The starting design is a 93-residue minibinder directed at a type II toxin-antitoxin mRNA interferase toxin of the RelE/StbE family, from Caerostris.

Target sequence, possibly a single domain: MAPLLEIRWERQKIAKQLRTYPPKIRRAFERSLDKIRRDPFQKPLKGHLKGLYSVRANRSYRIVYTYDKTSVVVRGIGDHKDVY

Starting design: NPDESFTEEERIPARAFRRLLRELAKEHPSPEIRAIARAALRRAKSPDEVLRLARSGGETETLAALENDPGLSPDQRPQVEYAHNYFSALAAQ

Predicted structure:
């Protein structure tokens, strides 16, 4: 069975930020976190962000992350205009 | 065990690994790494074949060579490390 990665937060404030979103948006983030725990092989970022990955939570919101063999490390969440 | 069926969750890392191998075979600056990637693709032509080969320990040499390669890009290194960890666990079952 493929490993199920643990979610870790680069900073506690990101986890706190997630809790401040309205429930519909929060659930969209949670669904995307569940997705990348099983499939971290999403879109790689370019340029000075090379080494980071991005996944959409919905049309406006993104999760920026890295991963290793045990964890997805969330580096940021937010509107795609602001999260990079 | 060519008749064994795998779940979609099991195939995800194997598909990602084949994508990585295709990228390395095409674009890696080292002819030795390109040849290793091409040979790995020939030995296992589908995600299911990758998983069967990994269960028998057959991806170990490929993954060791890739993990030691200083030419991996920052986004490729986590992919190799993930694959090495997962396929080693399959071989140990």
């Amino acid at each position: 069975m493929a490993p199920l990665l643990e979610i870790r937060w680069e900073r506690q404030k990101i986890a706190k930020q997630l809790r401040t979103y309205p429930p519909k948006i929060r659930r969209a983030f949670e669904r995307s976190l569940d997705k990348i725990r099983r499939d971290p092989f999403q879109k790689p970022l370019k340029g000075h962000l090379k080494g980071l990955y991005s996944v959409r939570a919905n049309r406006s919101y993104r999760i920026v992350y890295t991963y290793d063999k045990t964890s997805v490390v969330v580096r940021g969440i937010g509107d795609h205009k602001d999260v990079y | 065990n060519p008749d064994e069926s795998f779940t979609e969750e099991e195939r995800i890392p194997a598909r990602a690994f084949r994508r990585l191998l295709r990228e390395l075979a095409k674009e890696h600056p080292s002819p030795e790494i390109r040849a290793i990637a091409r040979a790995a693709l020939r030995r296992a032509k589908s995600p299911d074949e990758v998983l069967r080969l990994a269960r028998s320990g057959g991806e170990t040499e490929t993954l060791a060579a890739l993990e030691n390669d200083p030419g991996l890009s920052p986004d490729q290194r986590p992919q190799v490390e993930y694959a090495h960890n997962y396929f080693s666990a399959l071989a140990a079952q």

All structures and outcomes here come from computation rather than measurement. In the binder's first helix, I12, P13 and A16 gather around target F41, with I12 also reaching target D39 and P13 target A2. In a binder loop, P74 rests on target K50, while D75 lies against target P44 and Y53 and makes a backbone hydrogen bond to Y53. The fifth helix places P78 on target Y67, Y82 among target P3, L5, F41 and Y67, N85 on target K69, and Y86 along target M1, A2 and P3. This design is the initial running best.

The first mutant changes D to S at position 75 and N to Y at position 85. Its predicted affinity for the target falls sharply. Serine shortens the side chain lying against target P44 and Y53, and tyrosine enlarges the one beside target K69. The mutant has no reliable placement on the target, so its new contacts are unknown and neither substitution can be blamed alone.

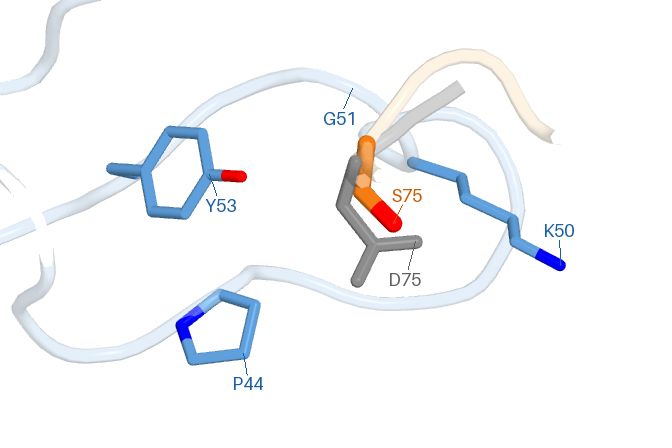
D to S at position 75, with the old side chain gray, the new one orange, and target P44, K50, G51 and Y53 blue. In every panel, a dashed line is a polar contact in that particular model; the text goes by what most predictions agree on, which may be fewer bonds.

If the binder changes E to W at position 10 and D to I at position 75, its complex is predicted to form far less readily. Binder E10 only grazes target M1 and A2, whereas D75 sits directly on target Y53. Both substitutions replace an acid with a hydrophobic group, but no dependable arrangement emerges to show which matters.

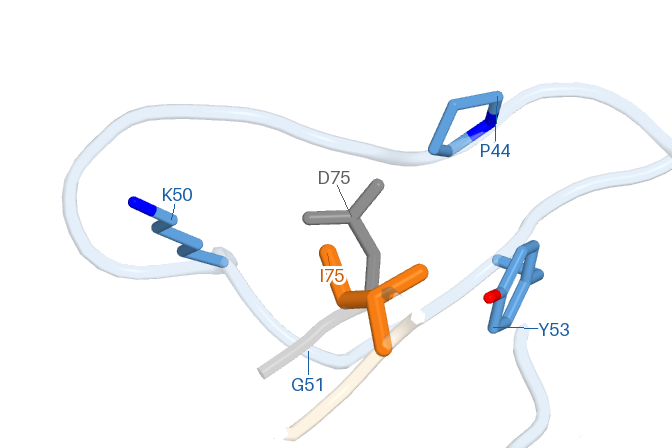
D to I at position 75, beside target P44, K50, G51 and Y53.

Changing P to T at position 78 and N to R at position 85 is expected to make the binder stick much less tightly. Threonine removes the proline ring from target Y67, and arginine brings a positive charge near target K69. Lost packing and charge repulsion are both plausible, although the modelled complex is too uncertain to confirm either.

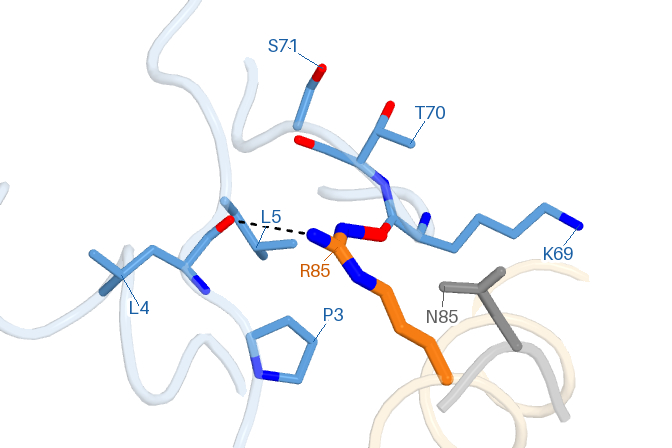
N to R at position 85, with target P3, L4, L5, K69, T70 and S71.

A mutant with R to Q at position 19 and P to W at position 78 is predicted to come out far behind the running best. Binder R19 has only a glancing contact with target F41, while P78 rests on target Y67. The new contacts cannot be assigned, but proline often stacks well on aromatic rings, and tryptophan may be too large here.

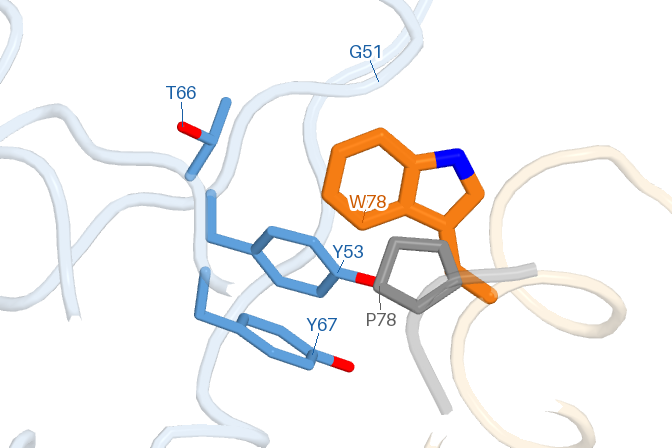
P to W at position 78, with target G51, Y53, T66 and Y67.

With P to E at position 74 and Y to F at position 82, computed affinity drops steeply. Glutamate could in principle pair with target K50, but it removes a proline that may stiffen the binder loop. Phenylalanine retains the ring that lay among target P3, L5, F41 and Y67 and loses only the hydroxyl. Without a credible bound structure, the cause remains open.

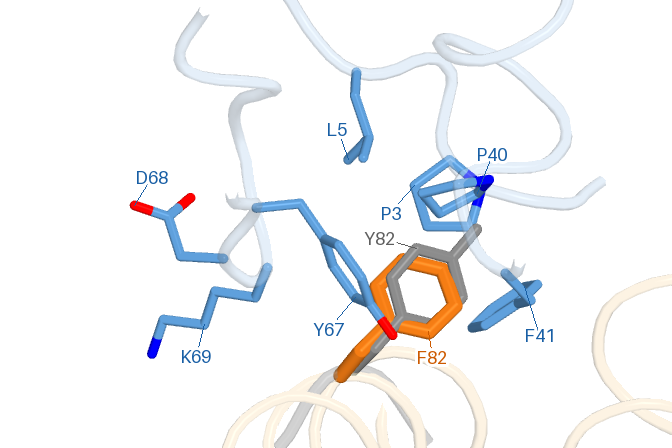
Y to F at position 82, overlaid on the earlier design's pose near target P3, L5, F41 and Y67.

If the binder takes D to I at position 75 and Y to F at position 86, the complex is expected to form much less readily. Isoleucine puts a branched side chain where aspartate met target P44 and Y53, and phenylalanine removes a hydroxyl beside the target's N-terminus. The binder's position becomes uncertain. Isoleucine at 75 has now accompanied two large losses, though never alone.

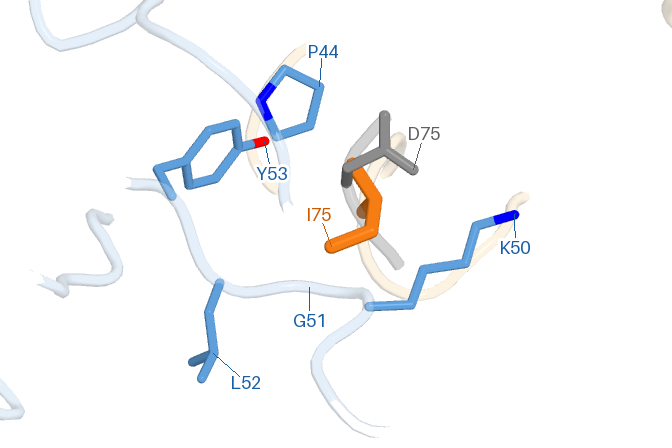
D to I at position 75, superimposed on the earlier pose beside target P44, K50 and Y53.

Substituting E to L at position 9 and E to Y at position 10 makes the modelled binder hold the target far more loosely. Both glutamates are peripheral, with E9 brushing target A2 and R38 and E10 brushing target M1 and A2. Such light contacts do not explain the loss, and the mutant yields no trustworthy replacements to examine.

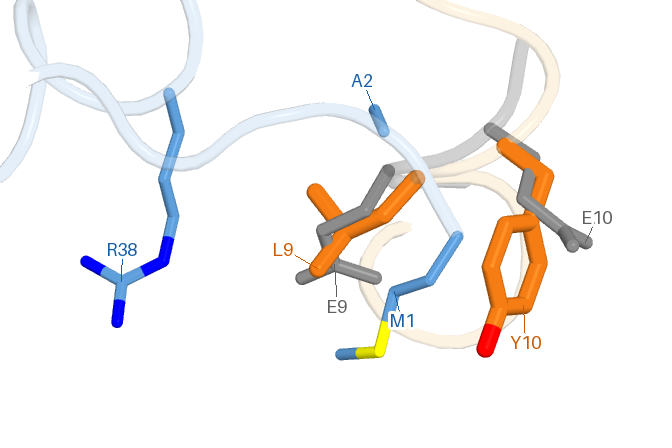
E to L at position 9 and E to Y at position 10, laid onto the earlier pose with target M1, A2 and R38.

The next mutant combines P to F at position 13, S to M at position 73, D to V at position 75 and Y to F at position 82. It is predicted to trail the running best by a wide margin. The substitutions add bulk beside target A2, F41 and K50 and alter the side chains on target Y53 and Y67. All the contacting segments change together and no clear binding mode remains, so their effects cannot be separated.

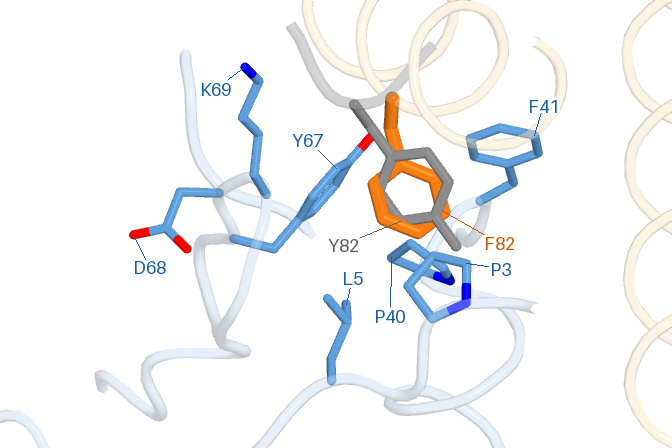
Y to F at position 82, among target P3, L5, P40, F41, Y67 and K69.

For E to V at position 9, P to A at position 13, A to S at position 16 and N to R at position 85, predicted affinity decreases greatly. Binder P13 and A16 both lay against target F41, and a smaller residue at one site and a polar one at the other may cover that ring poorly. Arginine near target K69 is again a possible liability. The mutant's own contacts are unresolved.

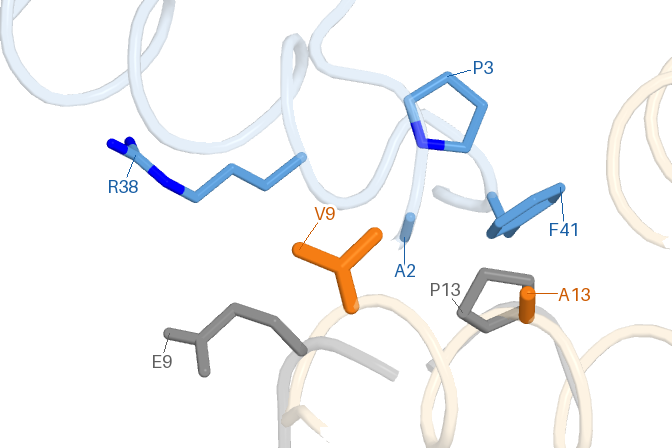
E to V at position 9 and P to A at position 13, overlaid on the earlier pose with target A2, P3, R38 and F41.

If the binder undergoes E to I at position 10, I to A at position 12, A to I at position 16 and P to A at position 74, its complex is computed to form far less readily. Around target F41, binder position 12 shrinks while position 16 grows, and the loop loses its proline on target K50. The fit around F41 may depend on where the bulk sits, but no reliable structure is available to check this.

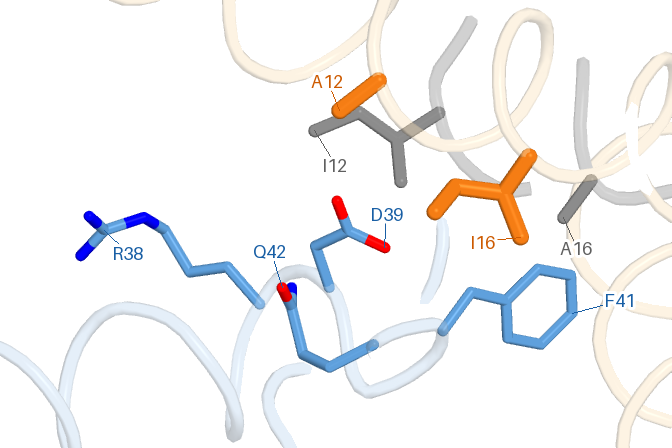
I to A at position 12 and A to I at position 16, with target R38, D39, F41 and Q42.

Together, I to H at position 12, P to W at position 13, A to V at position 16 and R to N at position 19 are predicted to make the binder stick far less tightly. All of the original residues border target F41, R19 only faintly. The mutant finds no well-defined seat, perhaps because added bulk and a more polar position 12 spoil a compact nonpolar surface.

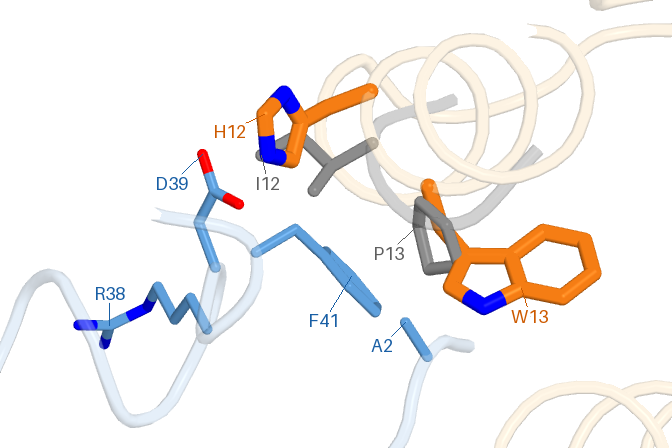
I to H at position 12 and P to W at position 13, placed on the earlier pose with target A2, R38, D39 and F41.

A mutant with Y to L at position 82 and A to I at position 83 is predicted to come out ahead of the running best. Leucine keeps the tyrosine's contacts with target L5, F41 and Y67, gives up P3, and adds P40 and K69. Isoleucine reaches target F41 from a position that had no consistent contact. Binder Y86 leaves target M1, meets F41 and hydrogen bonds to the backbone of P3, while binder P13 loses F41. Fuller burial of that ring by the fifth helix may explain the gain. Both substitutions are carried forward.

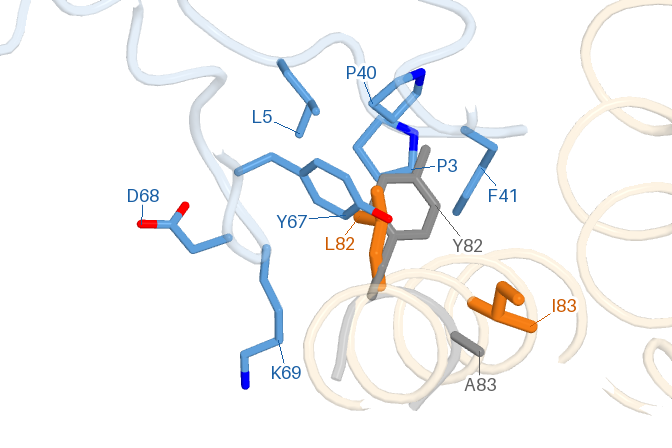
Y to L at position 82 and A to I at position 83, with target L5, P40, F41, Y67 and K69.

On this new running best, E to F at position 10 and S to W at position 73 sharply lower the predicted affinity. Binder E10 only skims target M1, as S73 does target K50. With large aromatics at these margins the binder cannot be placed with confidence, and the old contacts offer little explanation.

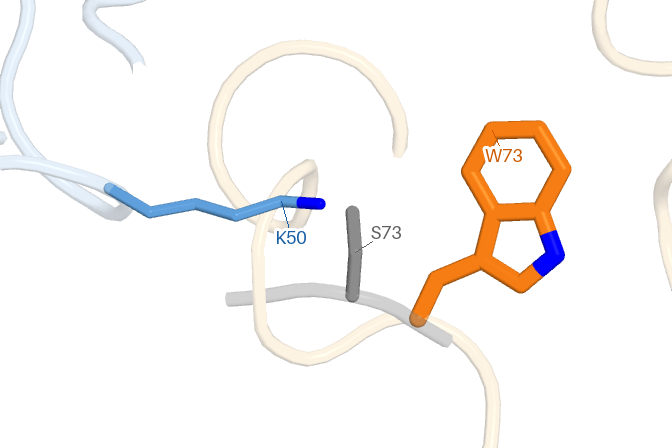
S to W at position 73, superimposed on the earlier pose near target K50.

If the running best takes E to R at position 9 and N to Y at position 85, its complex is expected to form more readily. Binder E9, which by this stage has a salt bridge with target R38, gives way to an arginine that lies against target A2 and L4 and hydrogen bonds to the backbone of A2 and P3. Backbone carbonyls are good partners for arginine, which may offset the like charge of nearby R38. Binder Y85 keeps target K69 and adds P3. Elsewhere, binder I12 gains target R38, and binder Q93 hydrogen bonds to the backbone of target M1. Both substitutions are kept, with the credit undivided.

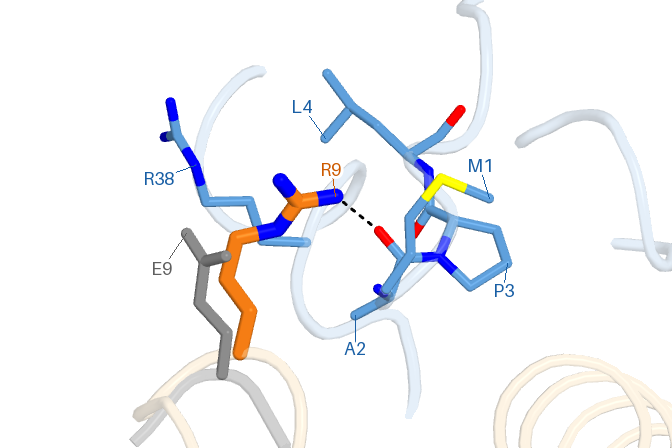
E to R at position 9, with target M1, A2, P3, L4 and R38.

Changing D to S at position 3 and Q to M at position 79 leaves the modelled binder sticking about as tightly as before. Binder position 3 has no stable contact in either form. Q79 lightly touched target F41, Y53 and Y67, and methionine settles onto F41, but the bond from binder Q93 to target M1 disappears. These effects may cancel, and the running best is unchanged.

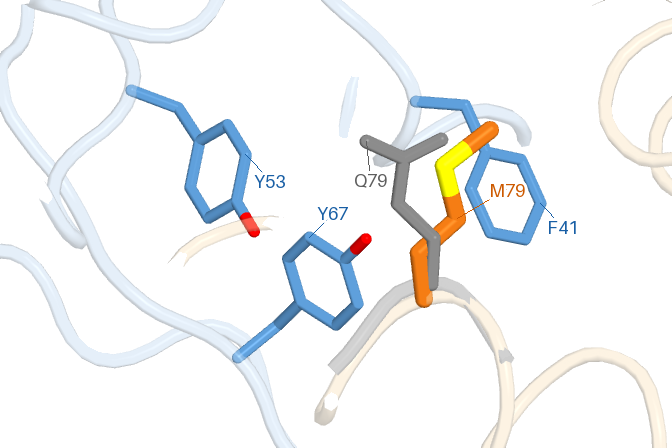
Q to M at position 79, with target F41, Y53 and Y67.

A mutant combining E to L at position 59, D to S at position 75, Q to M at position 79 and Y to H at position 86 is predicted to surpass the running best. Binder position 59, in the fourth helix, makes no steady contact before or after. S75 loses target P44 but keeps the packing and backbone hydrogen bond with Y53, and M79 again covers target F41. H86 rests on target A2, whereas tyrosine met P3 and F41. Binder P13 regains target F41, and binder R9 loses its bond to target P3. Repacking around F41 may help, although methionine brought no net gain in the previous mutant. All four substitutions are carried forward.

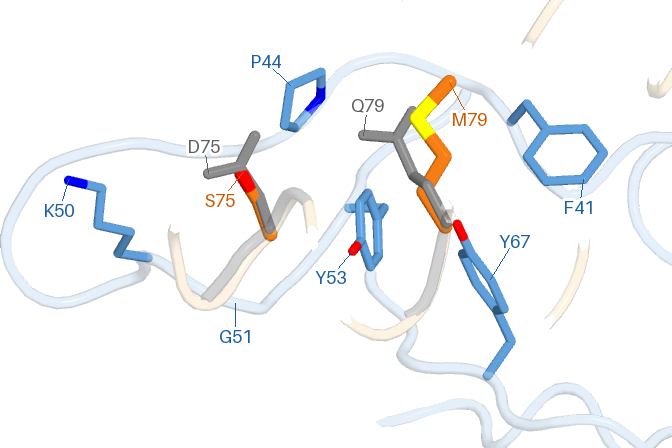
D to S at position 75 and Q to M at position 79, with target F41, P44, Y53 and Y67.

With I to R at position 12 and A to V at position 89, predicted affinity decreases steeply. Binder I12 lay against target R38, D39 and F41, while A89 hardly reached target M1 and A2. Arginine could pair with D39, but it may also repel R38 and cover F41 poorly. The bound arrangement is uncertain, and a contribution from valine cannot be excluded.

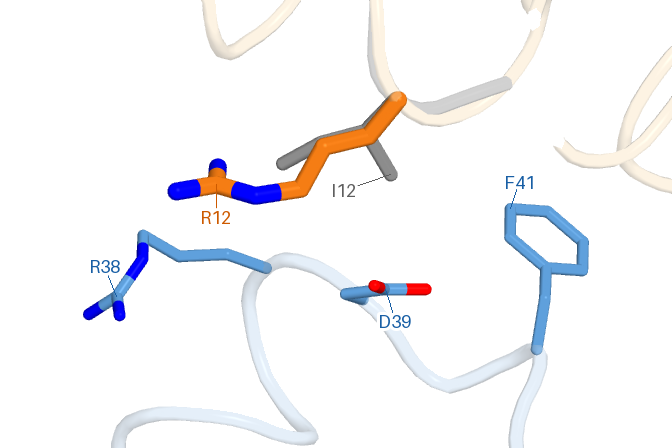
I to R at position 12, overlaid on the earlier pose with target R38, D39 and F41.

The overall best design carries the substituted residues R9, L59, S75, M79, L82, I83, Y85 and H86. It is predicted to bind far better than the starting design, and its interface is modelled with confidence.

Final design: NPDESFTERERIPARAFRRLLRELAKEHPSPEIRAIARAALRRAKSPDEVLRLARSGGLTETLAALENDPGLSPSQRPMVELIHYHFSALAAQ

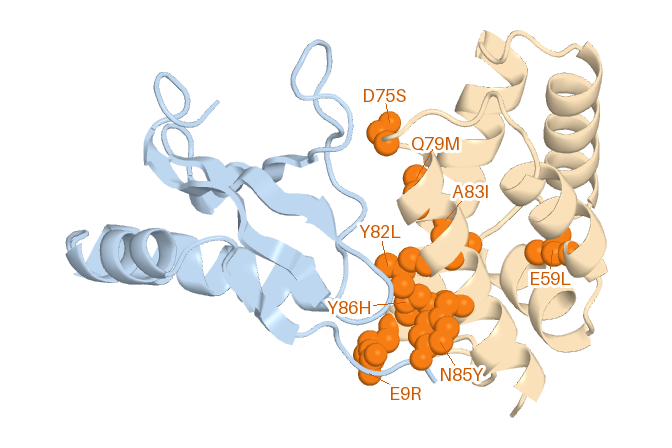
The final complex, with the target pale blue, the binder pale orange, and side chains that differ from the start as orange spheres.

The predictions favor a binder that surrounds target F41 with nonpolar side chains. Binder I12 and the compact P13 and A16 approach from the first helix, M79, L82 and I83 approach from the fifth, and R19 hydrogen bonds to the backbone of F41. Alongside this core, binder P78 and L82 cover target Y67, binder P74 rests on target K50, and a small polar residue at binder position 75 maintains the backbone bond to target Y53. At the target's N-terminus, the favored binder has an arginine at position 9 bonded to the backbone of A2, with the rings of Y85 and H86 against that same residue and Y85 also on target K69.

The predictions disfavor mutants that replace binder I12, P13, A16, P74 or P78, put isoleucine or valine at 75, phenylalanine at 82 or arginine at 85, or add large hydrophobic groups at 10 or 73. These cautions apply to combinations, since no substitution was made alone. Context evidently matters: S75 and Y85 together cause a large predicted loss in the starting design, yet both belong to the best one, where the fifth helix covers target F41 more fully.